# Designing a minibinder against cytochrome c

The target is cytochrome c from Pseudomonadota.

Target sequence: MRHMMLVLSLLLPATLAQAQPPAPPQDTRQLVSMPDLPRSLMRSDMQDHLLALNEIIGHLAENKFDAAAETAEKRMGQSSMGKHAYIARGQGPGRFMPDTMRQMGWNMHDAATEFARVAKSGDQAKSLAALQQVTSSCAACHMSFRTR

Starting binder sequence: MKTLTEQIQELLDELKKLVEDKIANPESDTDKFAADFIATMNKARIKVNDAYDEGEDEDVVHALELELYDLIKISAAL

Folding the sequences together gives this model.
């Protein structure tokens, strides 16, 4: 219809398209302030946890359930807690975390120990479900907090 | 009134008893042991942080903190 050609001239809202592009998404995560030492220790642990997760997945892919359990407990589980205690001497990352962030960190260690127990059963589906609880703890913290 | 370091020591004694009871009876409920240990462990973690924040003797608090981490390691093997 000829009046739809007038709607095409309403591409004059192309003039509305001259509006500024949308601002980049703001980072809404809570900024957590730490001294340099605990922040460095935490960043090192985050890198090590990613490597550990990669190794755990590799072991599960090869049905090496005992190796997956051992890696998880040693690198991420309750047994990994306090590995910085001699260096940190009360200056560990956990001291500077908000209570909810600290609890998420503890939940991750506890979930990794639980994964290690479950994986020894040799059941892939149960092992992956338990591993998901570990990564859910990672996601909860990383979606809520930042150090920069 | 108990000091924070005395409260930490009491929590450590409780964790030691949980560990000793589990070692003495390995057939006991492992899920209950883990839940009871985690509950007391979390209280101890909080008290250690409080003791550092309140300016308790750092050498004493640090020794208690290391003892806590040793008990945690033992518990994870049970």
């Amino acid at each position: 219809m000829r009046h739809m050609m007038l709607v095409l001239s309403l591409l004059l809202p192309a003039t509305l398209a001259q509006a500024q592009p949308p601002a980049p998404p703001q980072d809404t995560r809570q900024l957590v302030s730490m001294p340099d030492l605990p922040r460095s220790l935490m960043r090192s642990d985050m890198q090590d946890h990613l490597l550990a997760l990669n190794e755990i997945i590799g072991h599960l892919a090869e049905n090496k359930f005992d190796a997956a359990a051992e890696t998880a407990e040693k690198r991420m589980g309750q047994s990994s807690m306090g590995k910085h205690a001699y260096i940190a001497r009360g200056q560990g990352p956990g001291r500077f975390m908000p209570d909810t962030m600290r609890q998420m960190g503890w939940n991750m260690h506890d979930a990794a120990t639980e994964f290690a127990r479950v994986a020894k059963s040799g059941d892939q589906a149960k092992s992956l479900a338990a591993l998901q609880q570990v990564t859910s703890s990672c996601a909860a913290c990383h979606m809520s907090f930042r150090t920069r | 009134m108990k000091t924070l370091t005395e409260q930490i020591q009491e929590l450590l004694d409780e964790l030691k008893k949980l560990v000793e009871d589990k070692i003495a009876n390995p057939e006991s409920d492992t899920d209950k042991f883990a839940a009871d240990f985690i509950a007391t462990m979390n209280k101890a973690r909080i008290k250690v942080n409080d003791a550092y924040d309140e300016g308790e003797d750092e050498d004493v608090v640090h020794a208690l903190e290391l003892e806590l981490y040793d008990l945690i390691k033992i518990s994870a093997a049970l």

Every structure and outcome here is a computed prediction, not a measurement.

## 1. Mutant Y69I

Problem: The incumbent, or best design so far, is the starting binder. Its Tyr69, on helix 3, rests against the target's Met81, Gly82 and Ala85. After Y69I, is it predicted to bind more or less avidly?

Solution: Less avidly, it seems, so Tyr69 stays. No reliable pose emerges. Branched isoleucine may fit these small residues less well than a flat ring does.

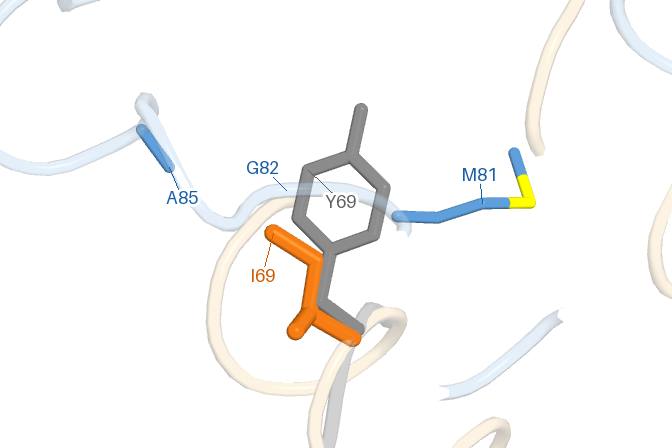
Y69I beside the target's Met81, Gly82 and Ala85, with the old side chain gray, the new one orange and target residues blue. In every panel, a dashed line is a polar contact in that particular model; the discussion ignores those that don't recur across predictions.

## 2. Mutant E58S

Problem: The binder's Glu58, on helix 3, only grazes the target's Arg89. Gain, loss or no change from E58S?

Solution: A predicted loss, and Glu58 remains. The mutant cannot be placed with confidence. So faint a contact hardly explains this, though negative charge near the arginine may help.

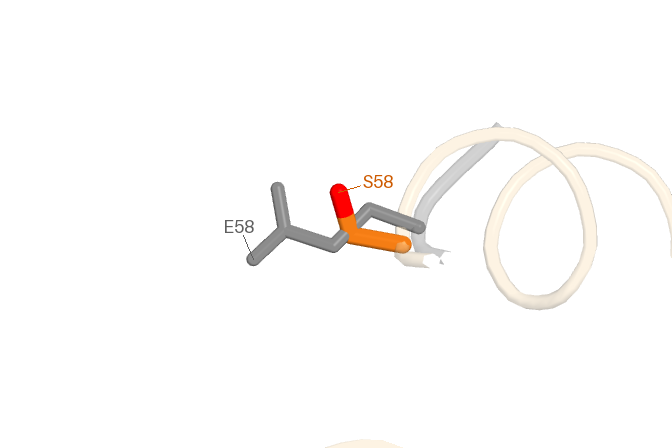
E58S, with no target residue close enough to draw.

## 3. Mutant N49Y

Problem: Asn49, on the binder's helix 2, just reaches the target's Gly94, Arg95 and Arg102. Would passing over N49Y mean missing a better binder?

Solution: Yes, predicted binding is far better, and this mutant becomes the incumbent. Tyr49 packs against all three residues. Its ring probably fills space that asparagine leaves empty, since glycine exposes the backbone and arginines offer long surfaces to lie against.

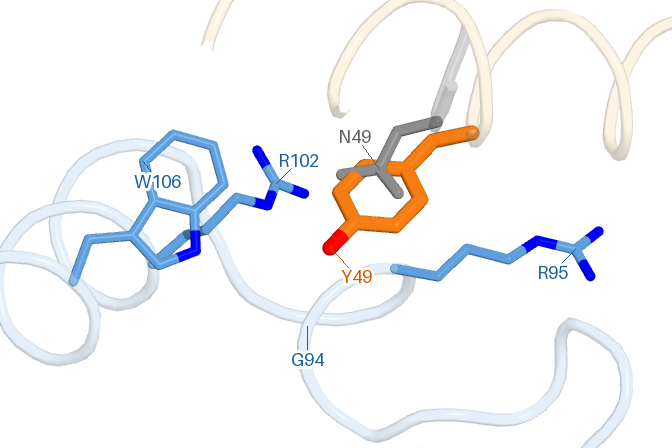
N49Y with the target's Gly94, Arg95, Arg102 and Trp106.

## 4. Mutant I38N + R45V + Y69K

Problem: The binder's Ile38 brushes the target's Gln78 and Asp110, Arg45 lies against Met81 and Trp106, and Tyr69 covers Met81, Gly82 and Ala85. Does I38N + R45V + Y69K undermine the incumbent?

Solution: Yes, severely, by prediction, so none is kept. No dependable pose is found. Both binder residues packing on the target's Met81 change at once, which may matter, but no single replacement can be blamed.

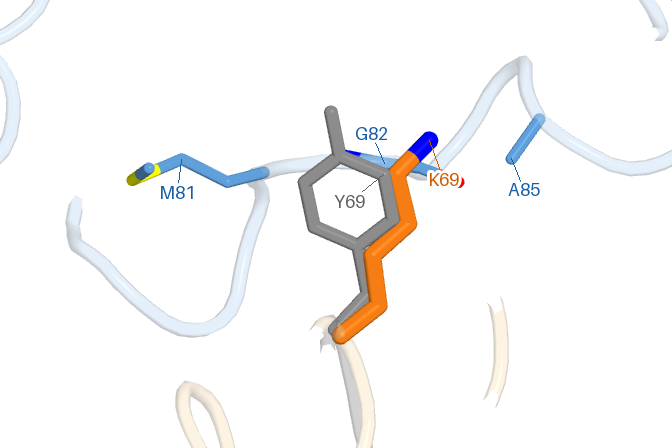
Y69K, placed on the incumbent's pose, with the target's Met81, Gly82 and Ala85.

## 5. Mutant D59K

Problem: Asp59, on the binder's helix 3, forms a salt bridge with the target's Arg89. How is predicted binding affected by D59K?

Solution: Negatively, and Asp59 stays. Lys59 makes no lasting contact. The binder's Tyr52 also leaves the target's Arg89, and Asp53 loses its bridge to Arg95. New binder contacts, Tyr49 with Trp106, Glu58 with Arg95 and His62 with Ala85, do not compensate. Putting a positive charge near an arginine likely unsettles this region.

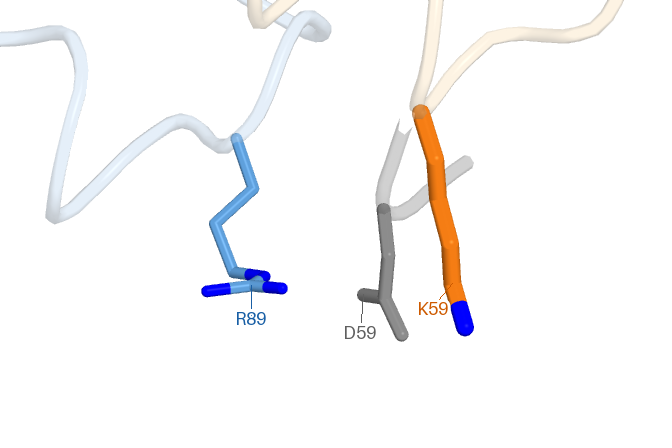
D59K with the target's Arg89.

## 6. Mutant Y49D

Problem: The binder's Tyr49 nestles against the target's Gly94, Arg95 and Arg102. After Y49D, is binding expected to be more or less avid?

Solution: Far less avid, so Tyr49 is retained. Asp49 merely skims the target's Arg102. Although an acid seems a natural partner for two arginines, aspartate is short, like the original asparagine. This site appears to reward reach and surface over charge.

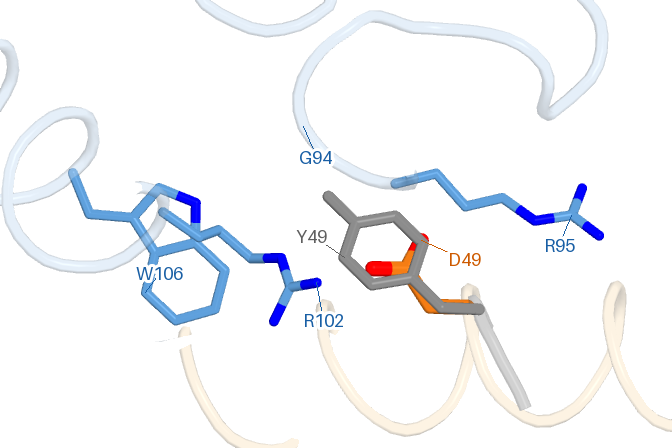
Y49D with the target's Gly94, Arg95, Arg102 and Trp106.

## 7. Mutant Y69S + K73F + S75N

Problem: On the binder's helix 3, Tyr69 covers the target's Met81, Gly82 and Ala85, Lys73 leans on Ser79, and Ser75 grazes Gln78. Gain, loss or no change from Y69S + K73F + S75N?

Solution: Essentially no predicted change, and the incumbent stands. Ser69 hydrogen-bonds to the backbone of the target's Gly82, while Phe73 and Asn75 find no steady partner. The binder's Ile72 moves from Gln78 to Ser79, and Ile38 settles on Gln78. A ring at 69 is thus dispensable in this combination, perhaps because serine offers a hydrogen bond that isoleucine's side chain cannot.

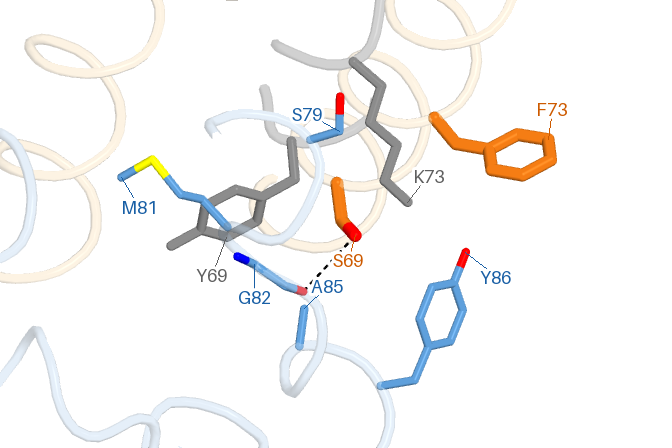
Y69S + K73F with the target's Ser79, Met81, Gly82, Ala85 and Tyr86.

## 8. Mutant D59S + E65G + S75T

Problem: The binder's Asp59 pairs with the target's Arg89, while Glu65 and Ser75 lightly touch Gly90 and Gln78, respectively. Would skipping D59S + E65G + S75T mean missing a better binder?

Solution: No, predicted binding declines sharply, and all three are discarded. The pose is uncertain. Removing two acids, one of them in a salt bridge, could contribute, as could glycine's tendency to loosen a helix.

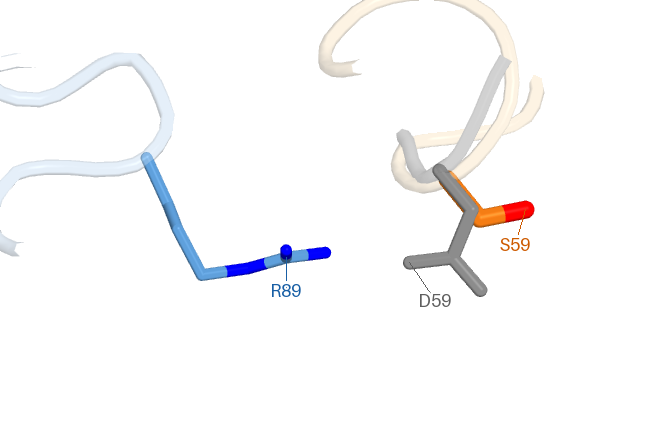
D59S, placed on the incumbent's pose, with the target's Arg89.

## 9. Mutant R45F + H62F + K73S

Problem: The binder's Arg45 lies along the target's Met81 and Trp106, His62 against Arg89, and Lys73 against Ser79. Does R45F + H62F + K73S undermine what the incumbent does well?

Solution: Yes, the predicted decline is large, and the incumbent holds. The complex has no trustworthy pose, and this mutant alone cannot show which replacement is responsible.

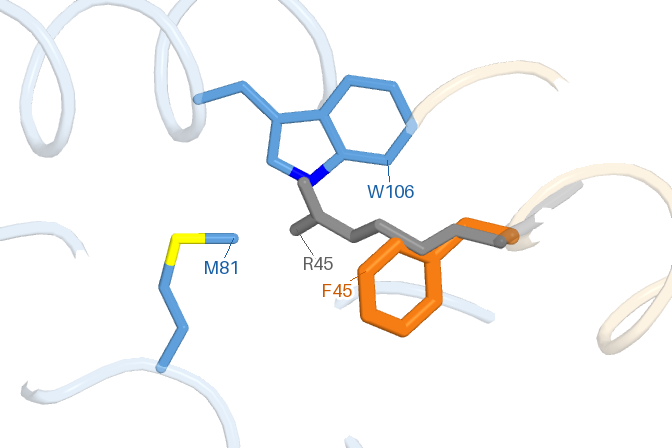
R45F, placed on the incumbent's pose, with the target's Met81 and Trp106.

## 10. Mutant Y52G

Problem: Tyr52, on the binder's helix 2, spans the target's Arg89, Gly90 and Arg95. How does Y52G affect predicted binding?

Solution: Very negatively, so Tyr52 stays. Gly52 scarcely reaches the target's Arg95, and the binder's Asn42 comes off Trp106. The binder gains a salt bridge from Arg45 to Asp110 and a backbone hydrogen bond from Tyr49 to Arg95, yet these fall short. Losing the ring probably opens a gap, and glycine may also weaken the helix.

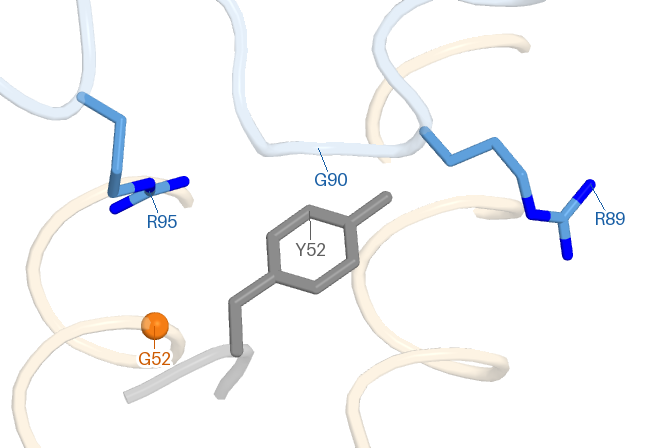
Y52G with the target's Arg89, Gly90 and Arg95.

## 11. Mutant H62D

Problem: His62, on the binder's helix 3, rests on the target's Arg89. After H62D, is the binder predicted to hold on more or less avidly?

Solution: Apparently neither, and the replacement is not adopted. Asp62 keeps the packing and adds a salt bridge to the target's Arg89. The binder's Ile38 gains packing on Asp110, while Tyr52 loses Arg89. These changes may cancel, and salt bridges exposed to water often add little.

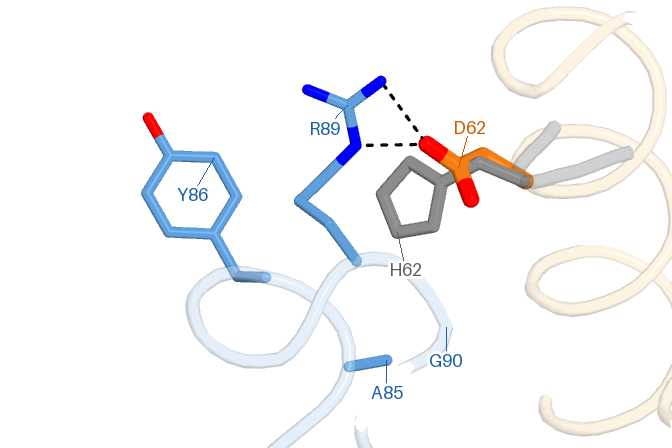
H62D with the target's Ala85, Tyr86, Arg89 and Gly90.

## 12. Mutant K73T

Problem: The binder's Lys73, late in helix 3, leans on the target's Ser79. Gain, loss or no change from K73T?

Solution: No real predicted change, so the incumbent remains. The shorter Thr73 hardly touches the target's Ser79, suggesting that this contact contributes little.

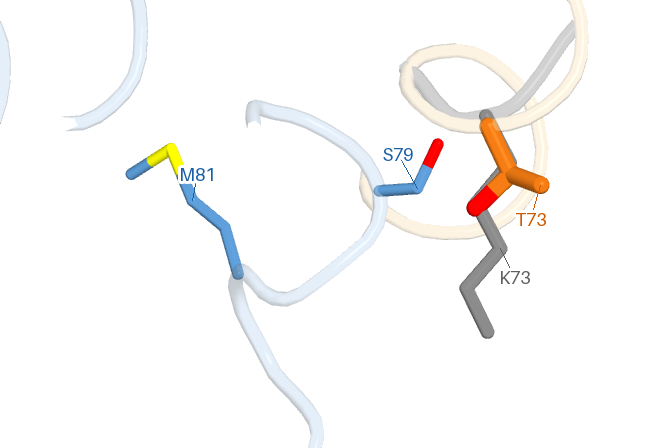
K73T with the target's Ser79 and Met81.

## 13. Mutant D31E

Problem: Asp31, on the binder's helix 2, bridges to the target's Arg117 in the starting model but has no steady partner in the incumbent. Would omitting D31E mean missing a better binder?

Solution: No, it is predicted to bind about the same and is left out. Glu31 keeps the charge and adds length, but still finds no lasting contact.

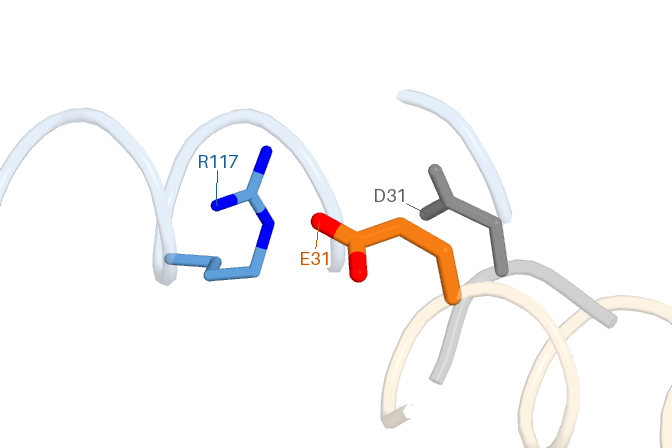
D31E with the target's Arg117.

## 14. Mutant H62F

Problem: The binder's His62 packs against only Arg89 of the target. Does H62F, on its own, undermine the incumbent?

Solution: No, it improves predicted binding and becomes the new incumbent. Phe62 touches the target's Ala85 and Tyr86 as well as Arg89, although the binder's Tyr52 lets go of Arg89. The larger, nonpolar ring probably covers this patch better than histidine or aspartate. Mutant 9's decline therefore likely arises from R45F, K73S or the combination.

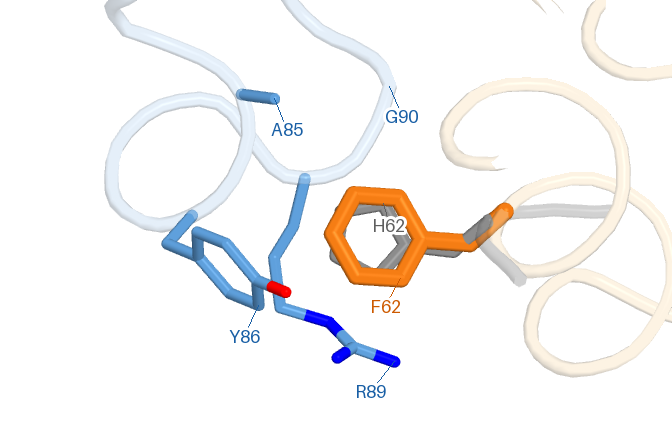
H62F with the target's Ala85, Tyr86, Arg89 and Gly90.

## 15. Mutant E65M

Problem: Glu65, on the binder's helix 3, makes only glancing contact with the target's Gly90. How is predicted binding affected by E65M?

Solution: Very negatively, and Glu65 stays. No convincing pose emerges, which the contacts do not explain. Mutant 8 also removes this acid, so its charge near the target's arginines may matter.

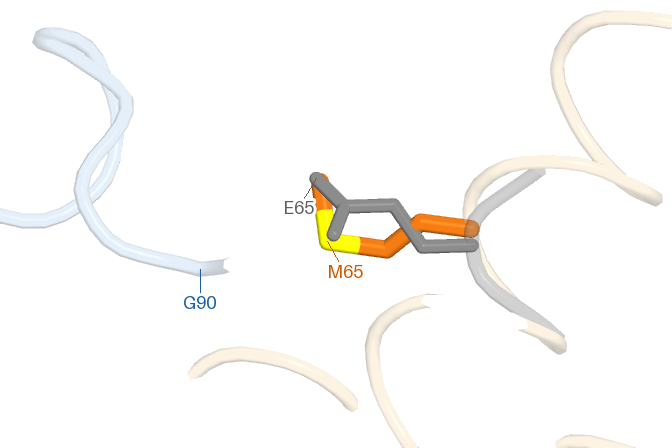
E65M, placed on the incumbent's pose, with the target's Gly90.

## 16. Mutant K43E

Problem: Lys43, on the binder's helix 2, has no consistent target contact. After K43E, is binding expected to be more or less avid?

Solution: Neither, it seems, so Lys43 is retained. Glu43 also lacks a partner, and the charge reversal is presumably too far from the target to count.

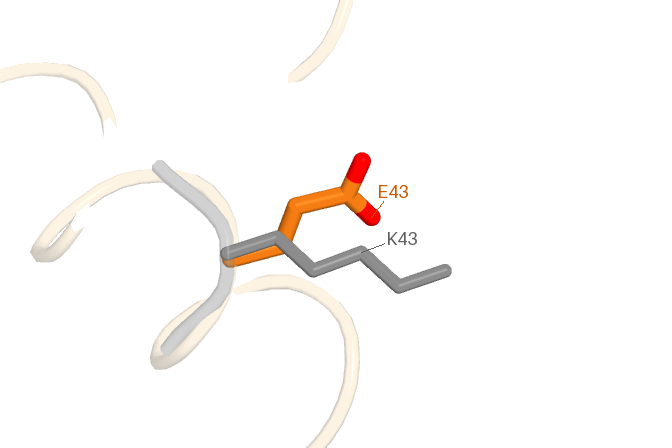
K43E, with no target residue near enough to draw.

## 17. Mutant M41R + V60E + K73N

Problem: The binder's Met41, on helix 2, and Val60, on helix 3, have no steady target contacts, while Lys73 rests on the target's Ser79. Gain, loss or no change from M41R + V60E + K73N?

Solution: A predicted gain, and all three carry forward. Arg41 packs on the target's Met81 and forms a salt bridge with Asp110. Glu60 has no stable partner, and Asn73 just brushes Ser79. Arginine's long stem and charged tip suit a methionine beside an acid, but its contribution is not isolated.

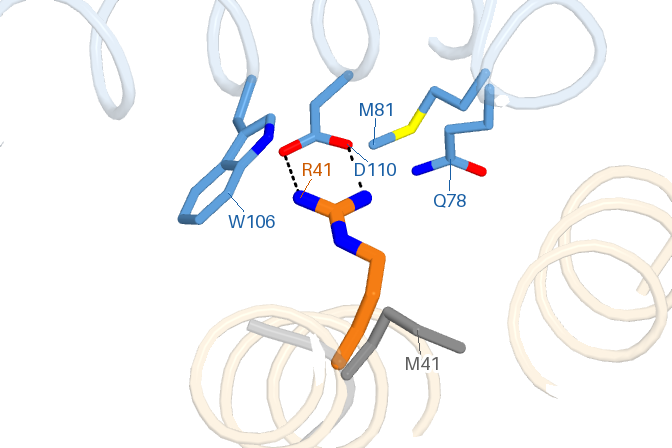
M41R with the target's Gln78, Met81, Trp106 and Asp110.

## What this target wants

The best design is mutant 17, carrying M41R + N49Y + V60E + H62F + K73N. It is predicted to bind far better than the start, with a confidently modelled interface.

Final binder sequence: MKTLTEQIQELLDELKKLVEDKIANPESDTDKFAADFIATRNKARIKVYDAYDEGEDEDEVFALELELYDLINISAAL

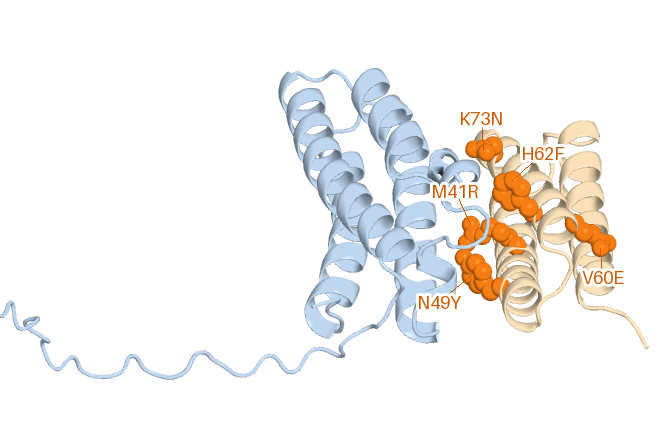
The final complex, with the target pale blue, the binder pale orange and side chains that differ from the start as orange spheres.

The predictions favor aromatic rings at three binder positions: Tyr49 against the target's Gly94, Arg95 and Arg102, Tyr52 against Gly90 and Arg95, and Phe62 against Ala85, Tyr86 and Arg89. Tyr69 covers the target's Met81, Gly82 and Ala85, though serine is tolerated there in one combination.

Around these, the binder's Asn42, Arg45 and Ile46 pack on Trp106, Ile38 on Asp110, Leu66 on Tyr86, and Ile72 on Gln78 and Met81. Salt bridges join its Arg41 to Asp110 and its Asp53 to Arg95. None of these residues is tested alone.

The predictions also favor keeping the binder's acids at 58, 59 and 65, even though none is a main contact in the final model. They disfavor short side chains at 49, glycine at 52, lysine at 59 and isoleucine at 69, while positions 31, 43 and 73 appear more forgiving.